Target, a DUF2513 domain-containing protein from Adlercreutzia equolifaciens: MARLRTAETGRTSIMGAASSMRRDMDLVRRILIAMEESDDGVVDGEALVSDAHDLRSVAYHFAIMQQAGFLTAMVGDTVTGEVQSAFADGLTWQGQDFLASIRSDKVWAKIKLALRKSIGSASWETIRSVGVKLGTAALEAQLGI

Starting minibinder: MKKSILDSFISLLEIIIERDGKYSEEERRFLKRIYEKLERKGEIDLKKFSEDNKDFLKDVFSN

Co-folded model of the target and the binder:
Amino acid sequence: MARLRTAETGRTSIMGAASSMRRDMDLVRRILIAMEESDDGVVDGEALVSDAHDLRSVAYHFAIMQQAGFLTAMVGDTVTGEVQSAFADGLTWQGQDFLASIRSDKVWAKIKLALRKSIGSASWETIRSVGVKLGTAALEAQLGI
Amino acid sequence: MKKSILDSFISLLEIIIERDGKYSEEERRFLKRIYEKLERKGEIDLKKFSEDNKDFLKDVFSN
Repeated sequence: MARLRTAETGRTSIMGAASSMRRDMDLVRRILIAMEESDDGVVDGEALVSDAHDLRSVAYHFAIMQQAGFLTAMVGDTVTGEVQSAFADGLTWQGQDFLASIRSDKVWAKIKLALRKSIGSASWETIRSVGVKLGTAALEAQLGI
Repeated sequence: MKKSILDSFISLLEIIIERDGKYSEEERRFLKRIYEKLERKGEIDLKKFSEDNKDFLKDVFSN
């Protein structure tokens, strides 16, 4: 049985009827940047809550990013699926590489334009590949080559 | 309105305690890493919580 209520290292479960739970790549990027910028590498999901994303949404993103191998996370939820706490700790090498492909504001804007509505459903590898290509092109233009 | 990072950590511990205090070795290592980071930042104050949960906290954080 998959873990549905608490997350441990290597396992994250999503519970509840999240009728609007969708991957938001702007939040994914914010999470990666927050982890990179954290002095000790720990990020409290509560600090990422905004008008666009409640703690349940942040925890969902931690879960799918852990599944992708970008970070390790732990989510505490009740038996009814209420998320009470979420932590991310341990930005992996894969997470660092993925962030590198999308970190530049200019490159990120171009990725979003290139993928538009498809960015939410595009595979992680498609987004990374597009980011690398656009980043390489931007660097070559800057260097005159 | 937002919980402090200590309150968020206590919430995580309380969820585990409510589930009969059972946790995996992977969970223990994750919790220990967070605890140590909060301790280094001077943000840990578990005295009230630990008086009620000494055996649990000893088990998780000692060794």

All structures and binding outcomes here were predicted by computation, and none was measured.

## Candidate 1

Swapping in R33I and I34M was predicted to make a far weaker binder, so the starting design remained the parent. On the binder's second helix, R33 had formed a salt bridge with target D89, while I34 lay against target V42, F87 and D89. Losing the charge pair may have hurt, but the variant could not be placed reliably.

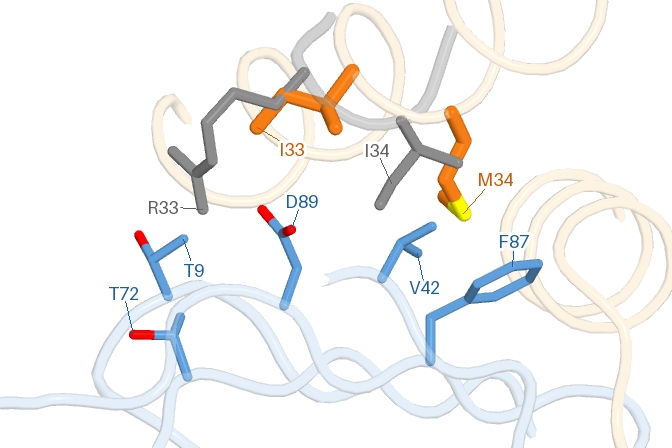
R33I and I34M overlaid on the parent's pose near target V42, F87 and D89, with old side chains gray, new ones orange and target residues blue. Here and below, any dashes link polar atoms that lie close in one sampled model; the text counts only contacts that most of the models share.

## Candidate 2

The model indicated that E27A with F30H greatly weakened the interface, and the pair was dropped. Binder F30 had covered target T72, A73, M74, F87 and D89, with binder E27 also against M74. The smaller replacements may have covered this largely nonpolar patch poorly, though no dependable pose emerged.

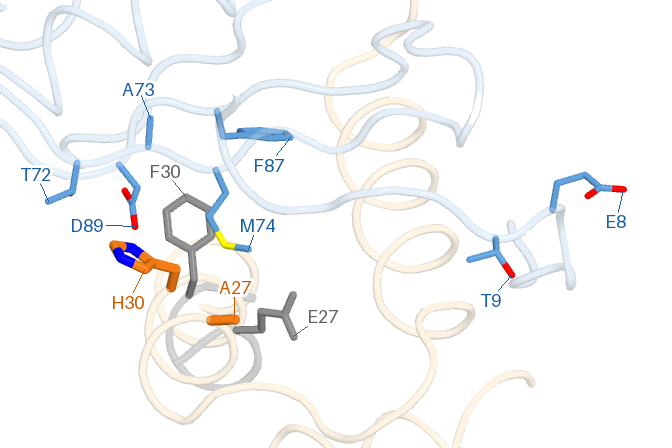
E27A and F30H near target M74, F87 and D89.

## Candidate 3

The F9Y, L12Q, E26D and F30I variant was predicted to bind less favorably than the parent and was set aside. The binder shifted, and its Q12 hydrogen-bonded to target G76 and S85. However, binder Y9 only grazed target F87, binder I30 did not reach it, and binder K2 lost its hydrogen bond to target V49. The new polar contacts apparently did not make up for these losses.

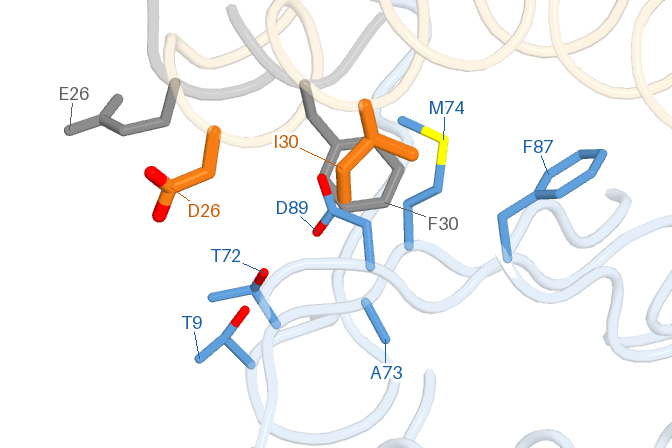
F30I and E26D, shown with target A73, M74, F87 and D89.

## Candidate 4

Introducing S4N and I15S gave a stronger predicted binder, which became the parent. Binder position 4 only brushed target D44, before and after. On the first helix, I15 had touched target G76, D77 and Q84. S15 kept only G76, while binder L12 gained target V75. A small polar residue may suit this polar edge better, although neither change was tested alone.

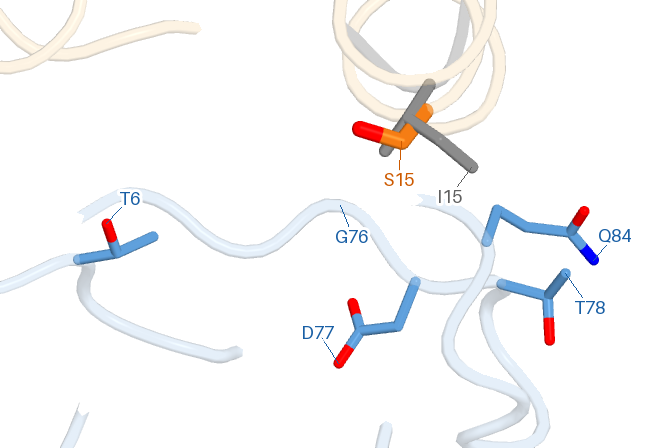
I15S near target G76, D77 and Q84.

## Candidate 5

Together, K3A, S15P, F30W and R33K sharply weakened the modelled interface and were discarded. Binder K3 had rested against target E46 and hydrogen-bonded to the backbone of target Q84. Alanine probably reduced that packing, and proline could have distorted the first helix, but no trustworthy pose was available to check.

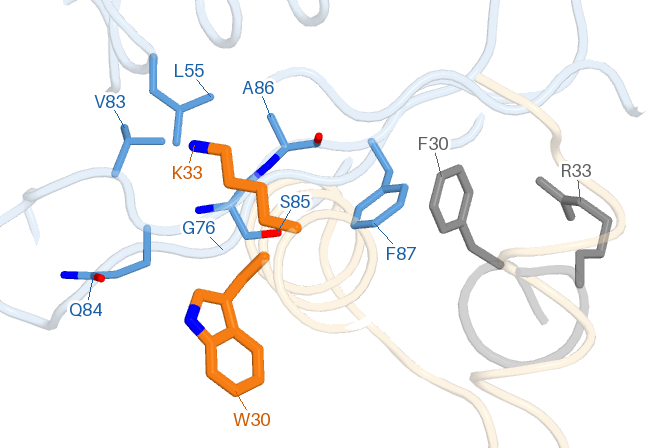
F30W and R33K overlaid on the parent's pose, with target Q84, S85 and F87.

## Candidate 6

The K2N and K41E variant was computed to bind far less favorably, so the parent stood. Binder K2 had contacted target E46 and V49, and binder K41 had paired with target D40. The variant's placement was uncertain, but removing two positive charges and adding a negative one plausibly suited this acidic surface poorly.

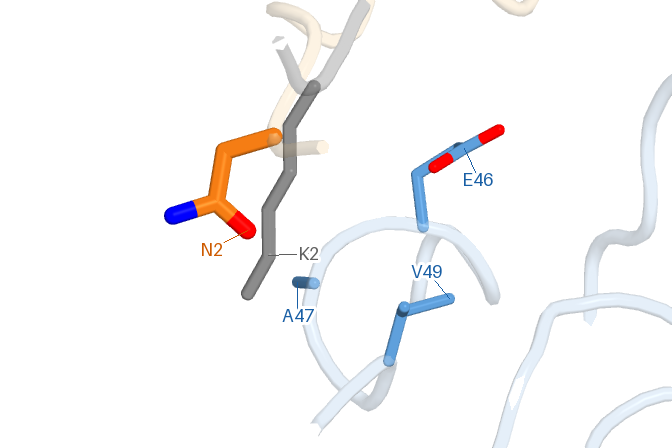
K2N near target E46, A47 and V49.

## Candidate 7

Swapping in E18D and K41F left a much weaker predicted binder, which was not kept. Binder E18 had leaned on target T78, and phenylalanine could not replace the salt bridge from binder K41 to target D40. Without a reliable pose, the cost of each change was unclear.

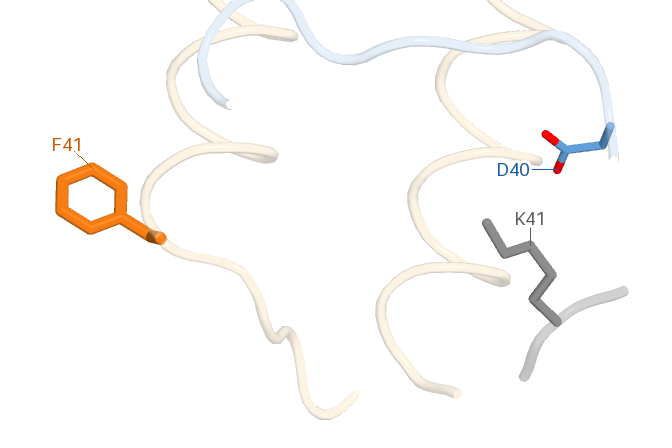
K41F overlaid on the parent's pose near target D40.

## Candidate 8

According to the model, K2R, F9H, R19N and E27M severely weakened the interface, and the parent was retained. The changes removed the charge that paired binder R19 with target D77 and put a more polar ring where binder F9 had met target F87. Either could have contributed, as the new contacts were unresolved.

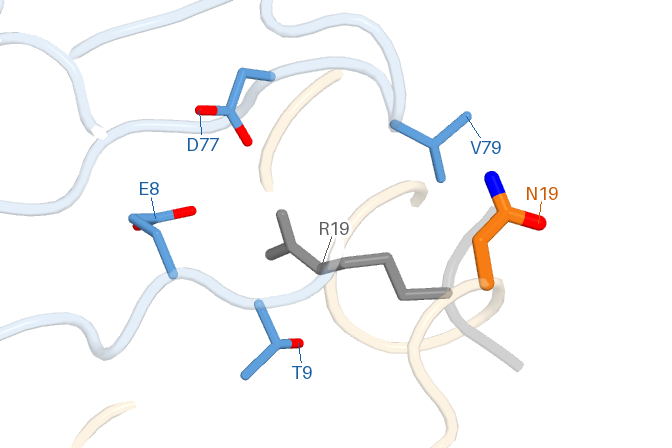
R19N overlaid on the parent's pose near target D77 and V79.

## Candidate 9

In simulations, the L12Q and F30V variant was predicted to bind much less favorably than the parent and was dropped. Binder L12 had nestled against target M74, V75 and F87, a patch partly shared with binder F30. No clear pose formed, possibly because both helices gave up hydrophobic surface at once.

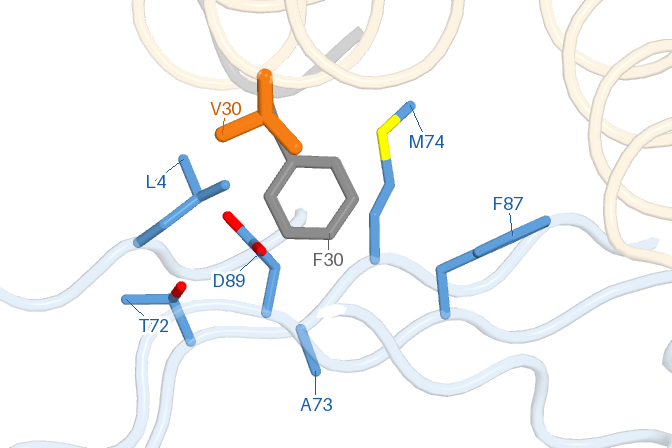
F30V overlaid on the parent's pose near target M74, F87 and D89.

## Candidate 10

With S11P and L12F, the binder was predicted to be far weaker, and neither change was kept. Binder S11 had touched target Q84, next to the hydrophobic site of binder L12. Proline may have disrupted the helix, or phenylalanine crowded the site, but the complex was too uncertain to tell.

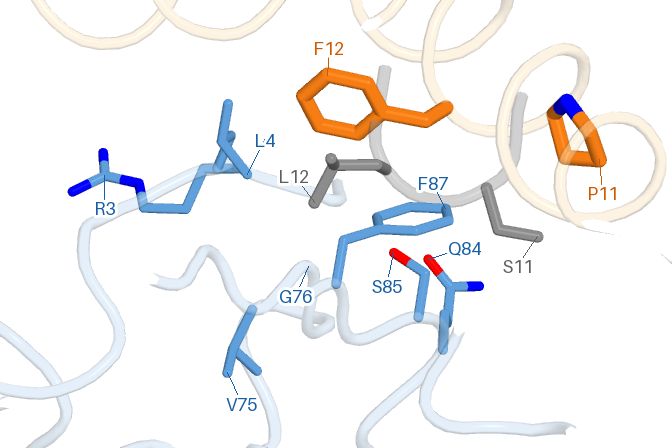
S11P and L12F near target V75, Q84 and F87.

## Candidate 11

The model found that R19Y and E26Y greatly weakened the interface, leaving the parent in place. Binder Y19 exchanged the salt bridge to target D77 for packing against target M1, A2 and R3. Binder Y26 reached target T6 and M74, while binder I16 lost M74 and binder L12 lost target V75. The added aromatic contacts seemed a poor trade for the original ones.

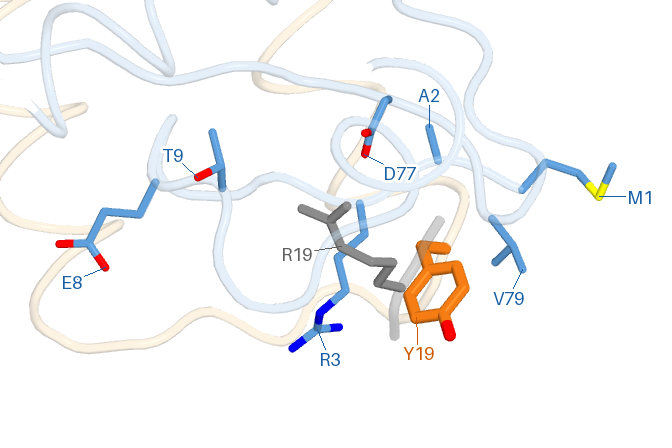
R19Y with target M1, A2, R3 and D77.

## Candidate 12

The M1Q and K22I variant was predicted to bind more favorably and became the parent. Binder position 1 lost a marginal contact with target E46. In the binder's connecting loop, K22 had lacked a steady partner, whereas I22 met target M1. That hydrophobic contact may have helped, though its effect was not isolated, and binder L12 lost target V75.

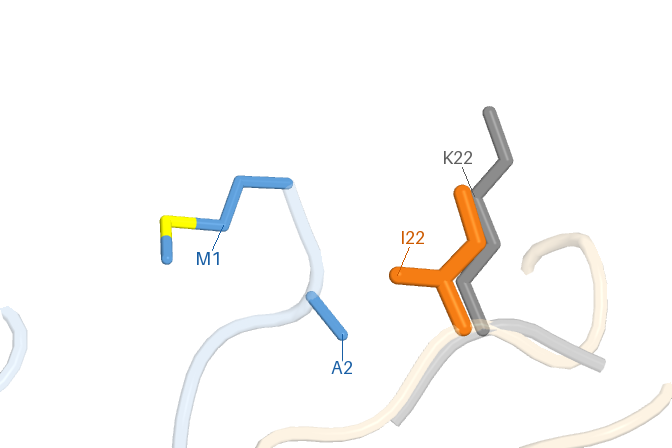
K22I near target M1 and A2.

## Candidate 13

Substituting S8R, S15H, I22Y and Y23M produced a far weaker predicted binder, which was discarded. Binder S8 had hydrogen-bonded to target D44 beside F87, and binder S15 had sat against target G76 and D77. Bulky residues may not fit where these serines lay, although no convincing pose showed this.

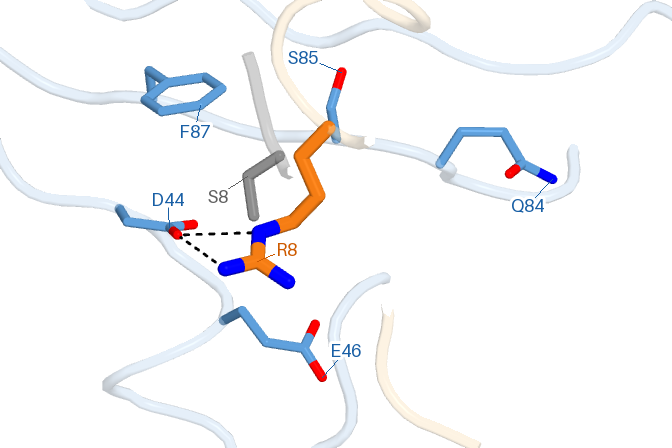
S8R near target D44, S85 and F87.

## Candidate 14

With E18M, R19M, I22F and Y23A, the modelled interface was much weaker, so the parent stayed. Binder R19 had made a salt bridge to target D77 and hydrogen bonds to the backbone of target D77 and T78. Methionine could supply neither, a plausible cost, though the variant's own contacts were undetermined.

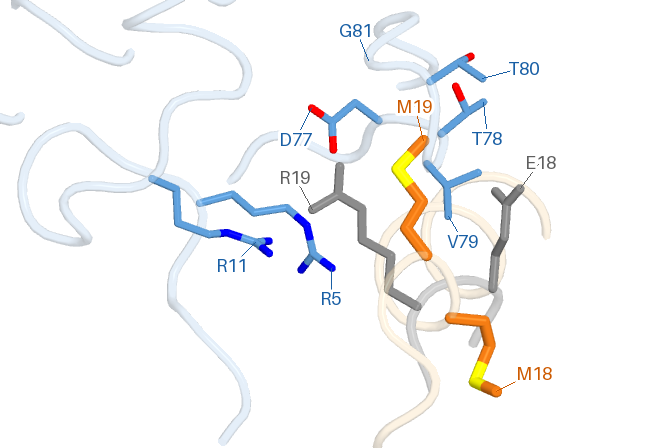
E18M and R19M overlaid on the parent's pose near target D77, T78 and V79.

## Candidate 15

The I5M, I16F, F30S and R33K variant was computed to bind more favorably than the parent and replaced it. Binder M5 kept target F87 but left D44, and binder F16 stayed on target M74. Binder S30 covered less surface than phenylalanine but hydrogen-bonded to target D89. Binder K33 traded the D89 salt bridge for hydrogen bonds to the backbone of target D40 and D89, and lay against target V42.

The pose shifted, adding hydrogen bonds from binder K3, S15 and K37 to target Q84, D77 and S38, respectively. This polar network may have outweighed the lost packing. R33K had also appeared in candidate 5, so it was no guarantee of a gain.

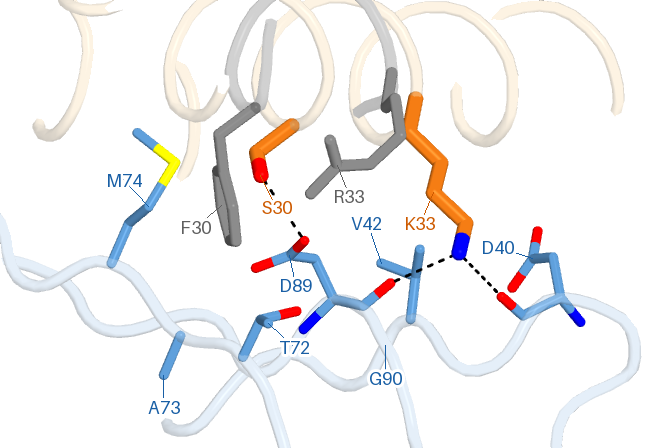
F30S and R33K near target D40, V42, M74 and D89.

## Candidate 16

Swapping in L12R and F16W was predicted to leave a far weaker binder, and both were rejected. Binder L12 and F16 had shared target M74, with L12 also against target F87. Charge and extra bulk probably fitted this hydrophobic patch badly, but the variant had no well-defined placement.

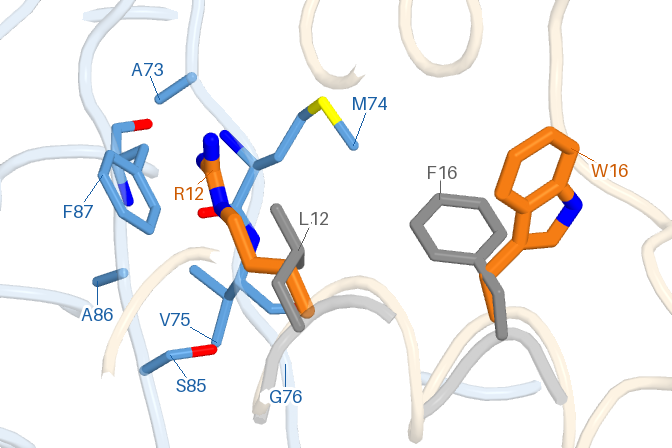
L12R and F16W overlaid on the parent's pose near target M74, S85 and F87.

## Candidate 17

The model indicated that E27L and L31S sharply weakened the interface, so the parent was kept. Binder L27 made fuller contact with target M74 than glutamate had, but binder S31 lost its hold on that residue. Binder K3 also lost a hydrogen bond to target Q84. Leucine at 27 apparently could not stand in for leucine at 31.

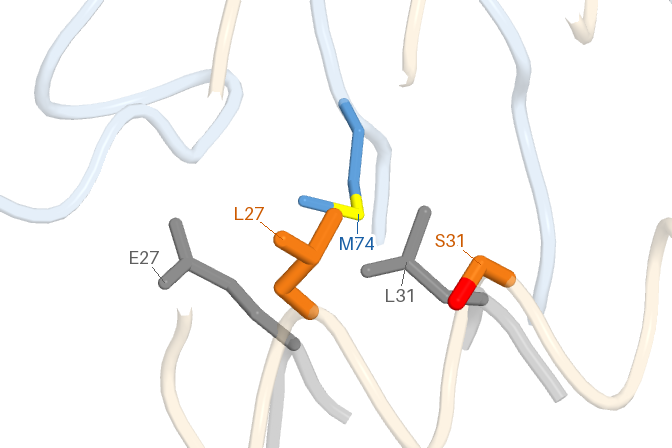
E27L and L31S with target M74.

## Candidate 18

The K3E, N4Q, L31K and I34V variant was predicted to bind far less favorably and was not carried forward. K3E reversed a charge beside target E46, L31K introduced one beside target M74, and I34V shortened a side chain touching target F87. Any of these could have mattered, and no reliable pose distinguished them.

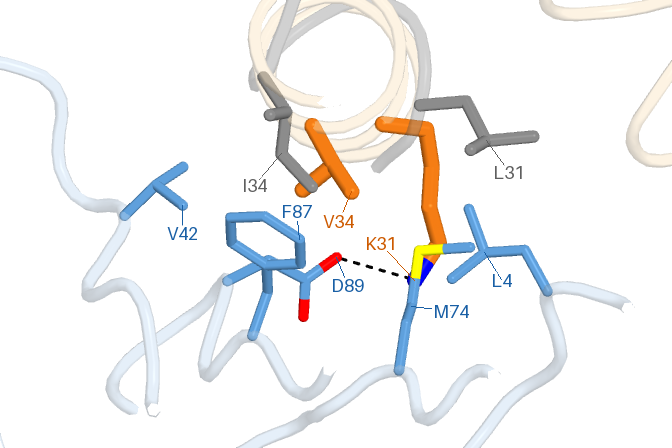
L31K and I34V near target V42, M74 and F87.

## Final design

Candidate 15 was the best overall, with far better predicted binding than the start. It carried M1Q, S4N, I5M, I15S, I16F, K22I, F30S and R33K.

Final sequence: QKKNMLDSFISLLESFIERDGIYSEEERRSLKKIYEKLERKGEIDLKKFSEDNKDFLKDVFSN

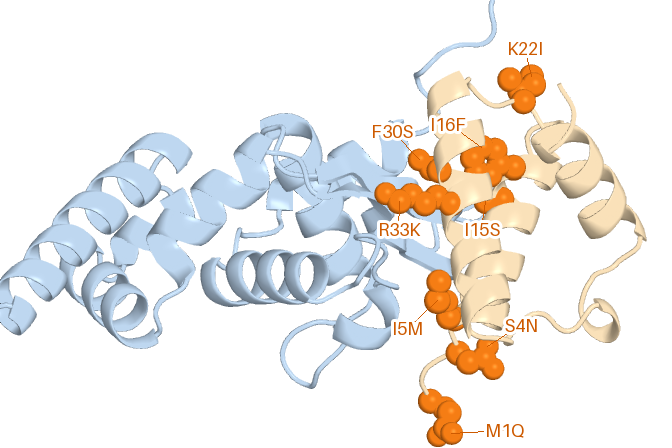
The final complex, with the target pale blue, the binder pale orange and side chains that differ from the start as orange spheres.

The predictions favored a hydrophobic center, with binder M5, F9, L12 and I34 against target F87, and binder L12, F16 and L31 against target M74. Around it they favored small hydrogen-bonding residues, with binder S8, S15 and S30 meeting target D44, D77 and D89, respectively. Positive side chains suited the acidic rim: binder K2 and K3 near target E46, binder R19 at target D77, and binder K33, K37 and R40 around target D40.

Because changes always came in groups, these preferences remained inferences. The predictions disfavored designs that put polar or charged residues at binder positions 12 or 31, removed positive charges facing the rim, enlarged the serines at 8 and 15, or placed proline in the first helix.